Side-chain requirements of a nanobody against a putative clostridial metallo-hydrolase

The target is a putative metallo-hydrolase from Clostridium sp., possibly one domain of it, and the starting design is a 125-residue nanobody.

Target: MKFIEQRKMAFGKMKRADHFLKEGDEFIFSGKKVEIIETPGHSRGSLSYYVDGLLFSGDVLFQNSVGRTDLPGGNMEELLYSIKEKLMKLPGETRVFPGHGPETTLAMEKAFNGYLR

Starting design: QVQLVESGGGSVQAGGSLRLSCAASGNLSSFYVMGWFRQGPGKEREGVASIRISDGRTYYTDSVKGRFTISQDNAKNTIYLQMNSLKPEDTAMYFCAGISASSARYYGGGELDYWGRGTQVTVSS

Co-folded model of the target and the binder:
Amino acid sequence: MKFIEQRKMAFGKMKRADHFLKEGDEFIFSGKKVEIIETPGHSRGSLSYYVDGLLFSGDVLFQNSVGRTDLPGGNMEELLYSIKEKLMKLPGETRVFPGHGPETTLAMEKAFNGYLR
Amino acid sequence: QVQLVESGGGSVQAGGSLRLSCAASGNLSSFYVMGWFRQGPGKEREGVASIRISDGRTYYTDSVKGRFTISQDNAKNTIYLQMNSLKPEDTAMYFCAGISASSARYYGGGELDYWGRGTQVTVSS
Repeated sequence: MKFIEQRKMAFGKMKRADHFLKEGDEFIFSGKKVEIIETPGHSRGSLSYYVDGLLFSGDVLFQNSVGRTDLPGGNMEELLYSIKEKLMKLPGETRVFPGHGPETTLAMEKAFNGYLR
Repeated sequence: QVQLVESGGGSVQAGGSLRLSCAASGNLSSFYVMGWFRQGPGKEREGVASIRISDGRTYYTDSVKGRFTISQDNAKNTIYLQMNSLKPEDTAMYFCAGISASSARYYGGGELDYWGRGTQVTVSS
């Protein structure tokens, strides 16, 4: 619990500054390499962070749902591409921690999420 | 290769119940997730329910929540789907499927690579 909540808080602060970060950038957080994945579709600048088998998906991927795309900068085709062609290339057992709501895994969402089938 | 064999299908009137079983030829612990899919006439295959084998966490599609229950019995290497309050729209071929624990670790892995032959469920009004 504390480890996951600390990571959510830290990545939340980084998201406010993430217009300076891009896909391919890496950094070290608590001794672990963090990969940055550009995942636009909810917003043009949406990023997801992968570290140590954990994916912090912000407002991109949720349990049995996906991010809303009806605001300026939103695009459902782009969002689905980000999820299907980028996030789903990670290991299926990757645990997903959305910006809000319950955790899930990529394998569960690939198999059962109605927005992704 | 572990094989999955479904049983328990049949015909029942609306409002009735059926229990499907899916027996694995090996330990359930070799799976990351097992679950049930169904395909009605002229429809695409859809997920119904799944269970993460390591901790028993379940998922249900909205149309079956409150009516269907997935469970596992590790001693018998079997998962079950208890289907209550059946409706004609539940008529479908039901398939047991699984994601192996080993494949779930790979990039792009976690595919539903294990499938049973299916068992028919027919619900008449």

Numbering runs sequentially along each chain rather than by an antibody scheme. All structures, and the effect of each swap, are computed rather than measured.

The nanobody sits against a target helix that includes A107 to F112, and against the neighbouring loops. Its CDR3 forms backbone hydrogen bonds with target K89, L90, G92 and E93, while binder F37, S50 and Y59 gather around target F112. Each variant below carries one swap in the binder and is compared with the baseline, the best design so far.

1. Y32F changes a CDR1 tyrosine that rests against target E93, T105 and A107 and hydrogen-bonds to T105. Here the swap raises predicted binding sharply and becomes part of the baseline. The ring keeps all its neighbours and loses the hydrogen bond. Elsewhere, binder R52 gains a salt bridge to target E103 while nearing the like-charged R95, binder Y59 reaches target Q63, and binder R57 loses its hydrogen bond to the E103 backbone. Removing the hydroxyl may let the interface settle more favourably.

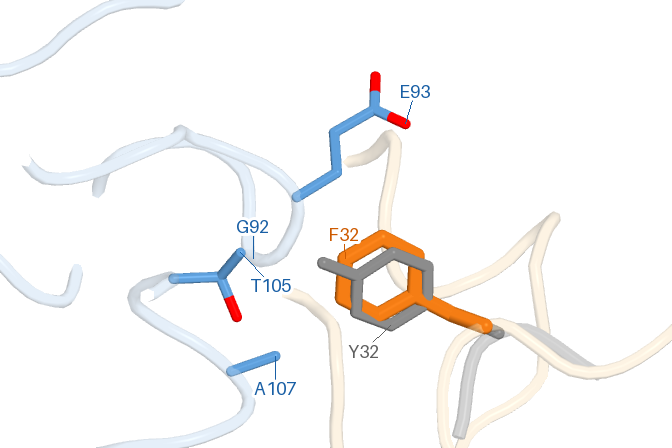
Y32F beside target G92, E93, T105 and A107, with the old side chain gray, the new one orange and target residues blue. Here and below, any dashes link polar atoms that lie close in one sampled model; only those that persist from model to model count as bonds in the text.

2. I99W replaces a CDR3 isoleucine that leans on target A107. The variant is predicted to be strongly affinity-reducing and is discarded. The complex can no longer be modelled with confidence, so any reason is tentative, but the space beside the helix may be shaped for a medium-sized hydrophobic group.

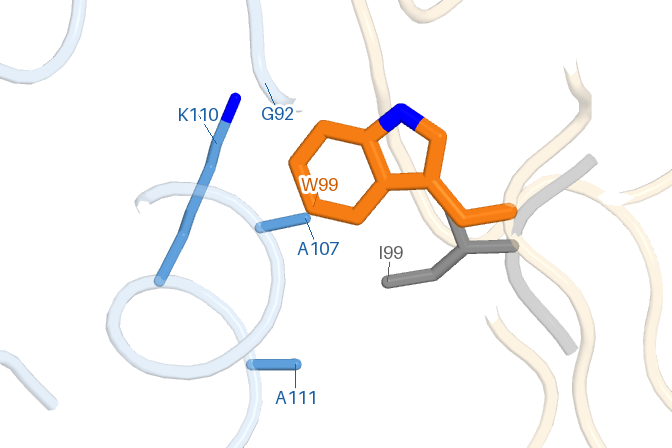
I99W with target G92, A107, K110 and A111.

3. S50Q lengthens a CDR2 serine that touches target F112. The swap spares predicted affinity, and the baseline keeps serine. Glutamine reaches target M108 as well, which suggests spare room here but little reward for filling it.

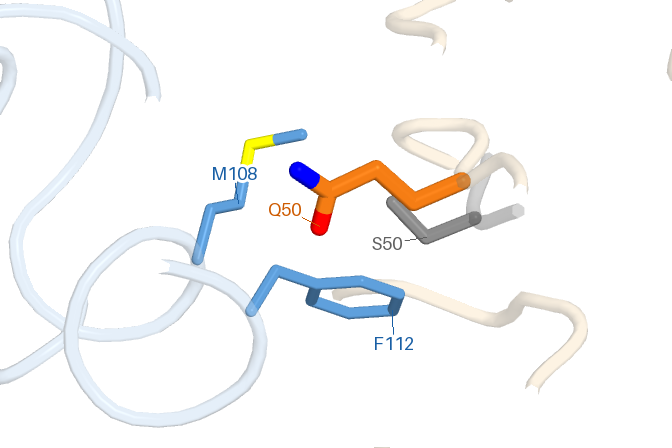
S50Q with target M108 and F112.

4. L112I alters the binder's CDR3 leucine that lies against target A111. With isoleucine in place, predicted binding stays level, and the baseline is unchanged. The contact persists, so either isomer apparently covers the alanine's methyl group adequately.

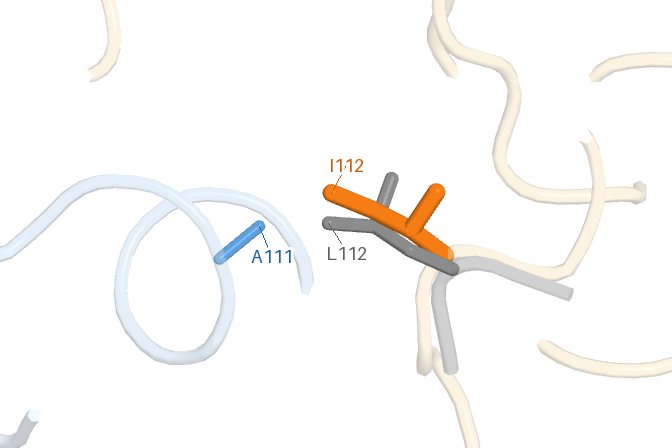
L112I with target A111.

5. V33F enlarges a CDR1 valine in contact with target M108. In the prediction it seems binding-neutral, and valine stays. The ring meets the same methionine and finds no new partner, which may be why its extra surface adds nothing.

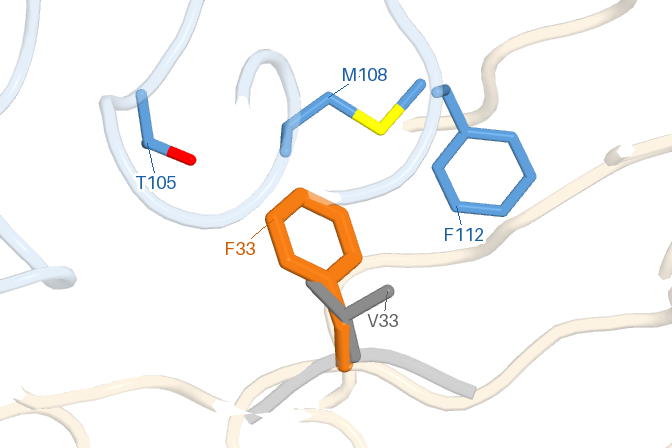
V33F with target T105, M108 and F112.

6. I99A shortens the isoleucine that meets target A107. This lowers predicted binding greatly, and the swap is dropped. No reliable arrangement of the two proteins emerges. Since tryptophan also fares badly, the position seems to need a close fit, with alanine probably leaving a gap.

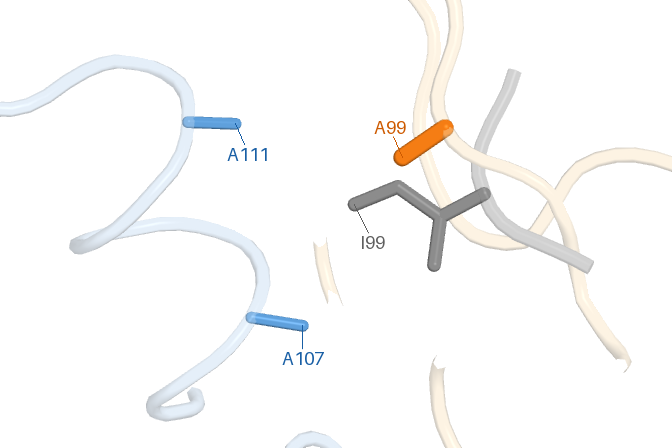
I99A with target A107 and A111.

7. A104H changes a CDR3 alanine that touches target E93 and hydrogen-bonds, backbone to backbone, with G92 and E93. The variant is computed to be heavily affinity-reducing and is set aside. Its placement on the target is uncertain. A larger side chain may hinder the close approach that backbone pairing requires.

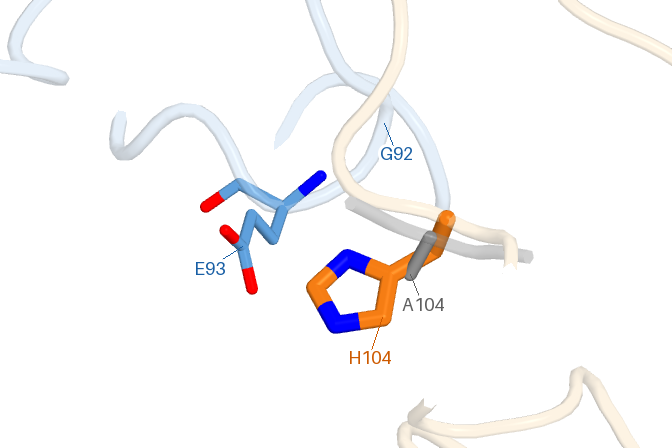
A104H laid onto the earlier design's pose, with target G92 and E93.

8. G110L adds a side chain to a CDR3 glycine that only grazes target A107 and K110. The swap severely compromises predicted affinity and is not kept. The model finds no convincing binding mode. Leucine may crowd the helix, or the loop may need a backbone shape that glycine adopts more easily.

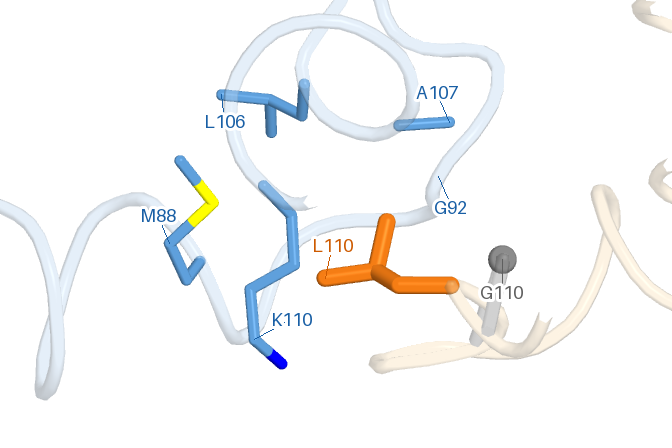
G110L with target M88, G92, L106, A107 and K110.

9. A104L puts an aliphatic side chain on the residue paired with target G92 and E93. With it in place, predicted binding falls steeply, so alanine remains. Again the docking is unreliable. Histidine and leucine differ in polarity yet fare alike, which points to size as the shared problem.

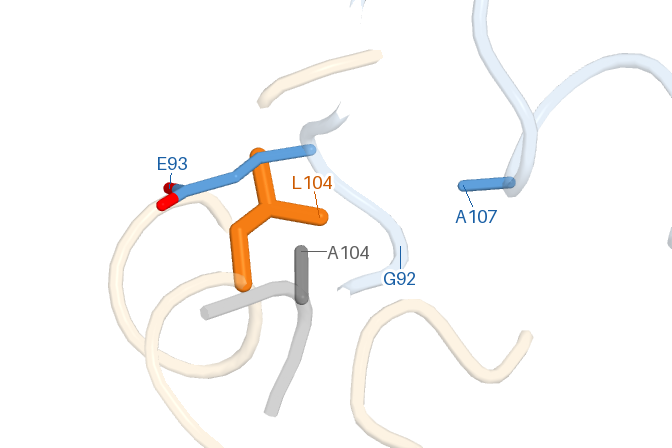
A104L with target G92, E93 and A107.

10. G108N replaces a CDR3 glycine whose backbone hydrogen-bonds to target K110 and to the backbone of K89 and L90. It seems to hurt modelled binding badly and is rejected. No trustworthy complex results. Although asparagine often substitutes for glycine in turns, this close-fitting spot may have no room for it.

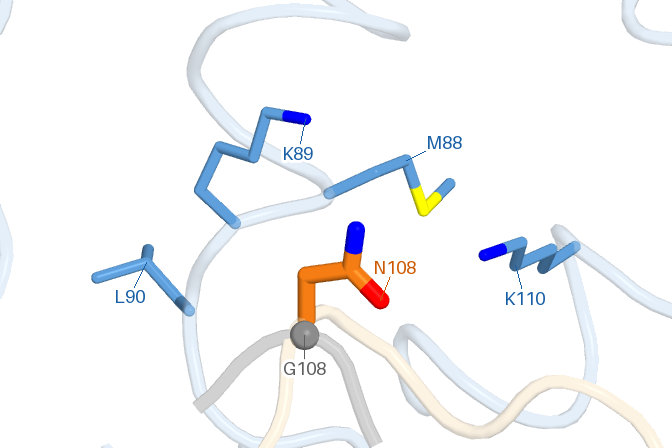
G108N with target M88, K89, L90 and K110.

11. I99D places a negative charge on the residue facing target A107. Here predicted binding drops a long way, and the baseline retains isoleucine. The model cannot settle on a pose. Burying a carboxylate is probably costly, and the three replacements together suggest that both size and hydrophobicity matter.

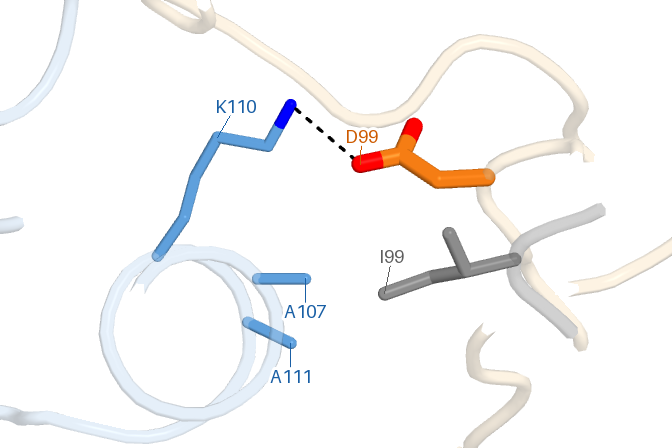
I99D with target A107, K110 and A111.

12. S50W substitutes a large aromatic group for the serine beside target F112. The variant is affinity-neutral in the model and is not carried forward. Like glutamine, tryptophan adds contact with target M108, though binder Y59 now loses touch with F112. The position appears to accept bulk without profiting from it.

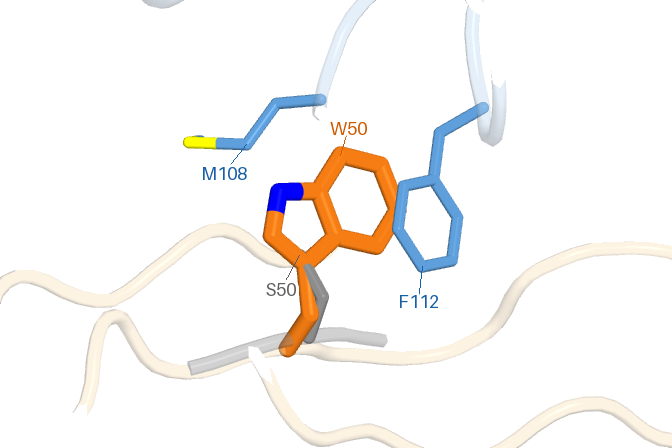
S50W with target M108 and F112.

13. Y59M exchanges a CDR2 tyrosine that contacts target Q63, N64 and F112 and hydrogen-bonds to N64. The swap boosts predicted affinity and joins Y32F in the baseline. Methionine gives up the hydrogen bond, keeps those neighbours and also reaches target M108 and E109. Its flexible, nonpolar chain probably follows the helix surface better than a rigid ring.

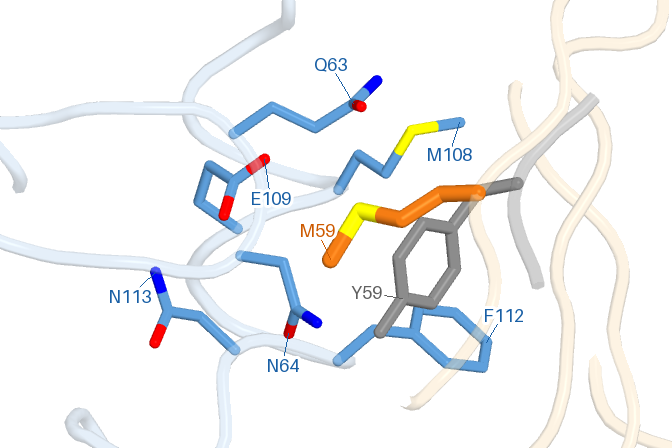
Y59M with target Q63, N64, M108, E109, F112 and N113.

14. G35Y introduces a ring at a CDR1 glycine that lightly brushes target F112. With tyrosine in place, computed binding falls markedly, and glycine is retained. The bound geometry becomes doubtful. The ring may intrude on space that the target helix occupies, or disturb the nanobody's own side chains.

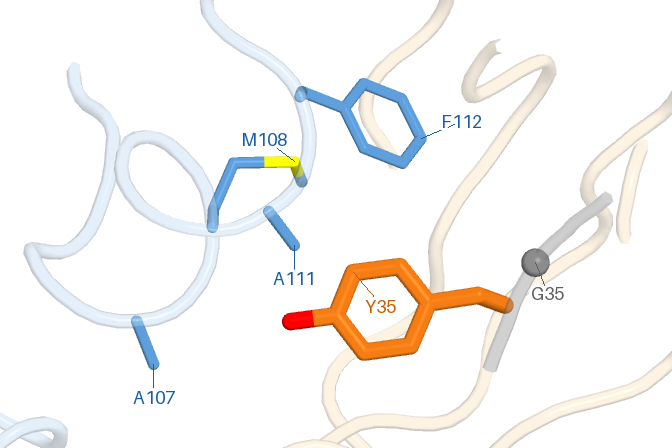
G35Y with target A107, M108, A111 and F112.

15. R52K changes a CDR2 arginine that touches target T105, forms a salt bridge with E103 and lies near the positively charged R95. It seems to help predicted binding and enters the baseline. Lysine loses the salt bridge while staying against T105 and close to R95, so the contacts do not explain the gain.

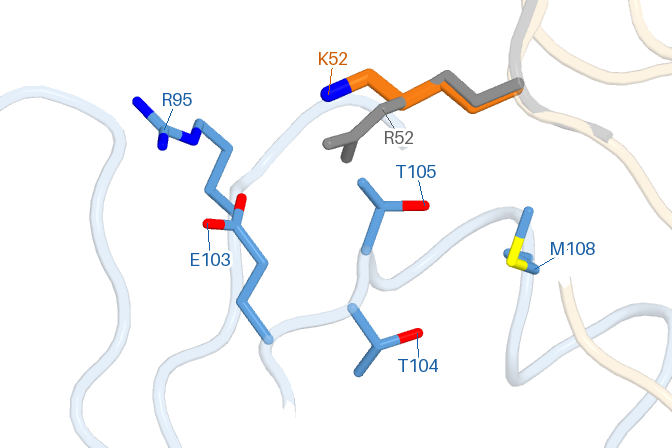
R52K with target R95, E103, T104, T105 and M108.

16. Y107S removes a CDR3 ring that lies over target L90 and P91. Here the swap keeps predicted binding steady, and the baseline keeps tyrosine. Serine only skims target K89, L90 and P91, and the backbone of binder G109 loses its hydrogen bond to target K110. Neither the ring nor that bond appears essential.

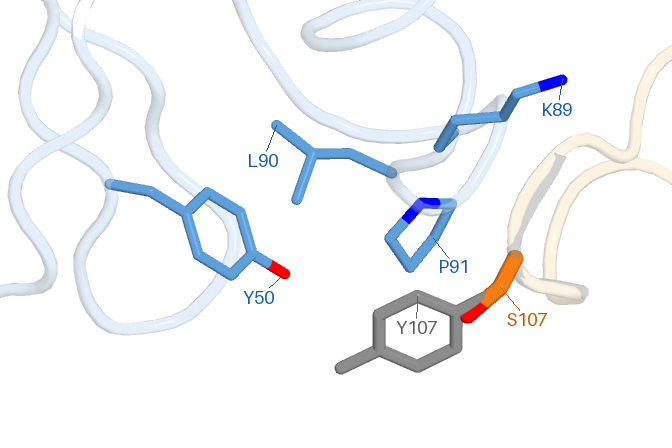
Y107S with target Y50, K89, L90 and P91.

The best design overall combines Y32F, Y59M and R52K. It is predicted to bind far better than the starting design, and its interface is modelled with confidence.

Final design: QVQLVESGGGSVQAGGSLRLSCAASGNLSSFFVMGWFRQGPGKEREGVASIKISDGRTMYTDSVKGRFTISQDNAKNTIYLQMNSLKPEDTAMYFCAGISASSARYYGGGELDYWGRGTQVTVSS

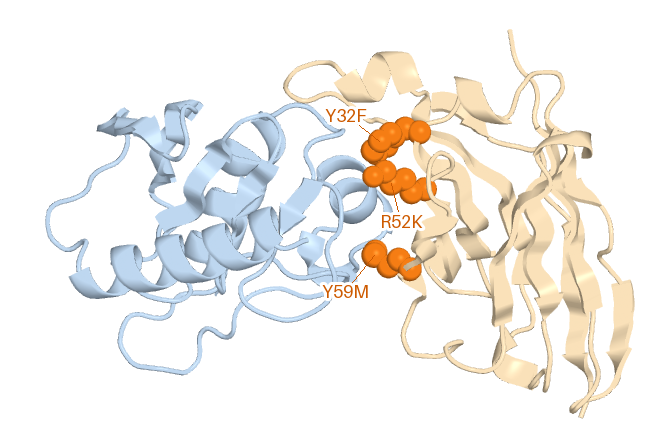
The whole final complex, with the target pale blue, the binder pale orange and the side chains that differ from the start as orange spheres.

Against this target, the predictions favour a binder that covers the helix with well-fitted nonpolar groups and brings its CDR3 backbone close to the K89 to E93 loop. The preferred binder residues are phenylalanine at 32, against target E93, T105 and A107; isoleucine at 99, against A107; and methionine at 59, reaching from Q63 and N64 to M108, E109 and F112. Lysine is favoured over arginine at 52. The final model also has salt bridges from binder R57 to target E103 and from binder E111 to target K110, though no swap tests them.

Binder positions 33, 50, 107 and 112 tolerate the alternatives tried, with no predicted benefit. What the predictions most disfavour is a much larger, much smaller or acidic residue at 99, and added bulk at binder G35, A104, G108 or G110, where the side chain is best kept minimal or absent.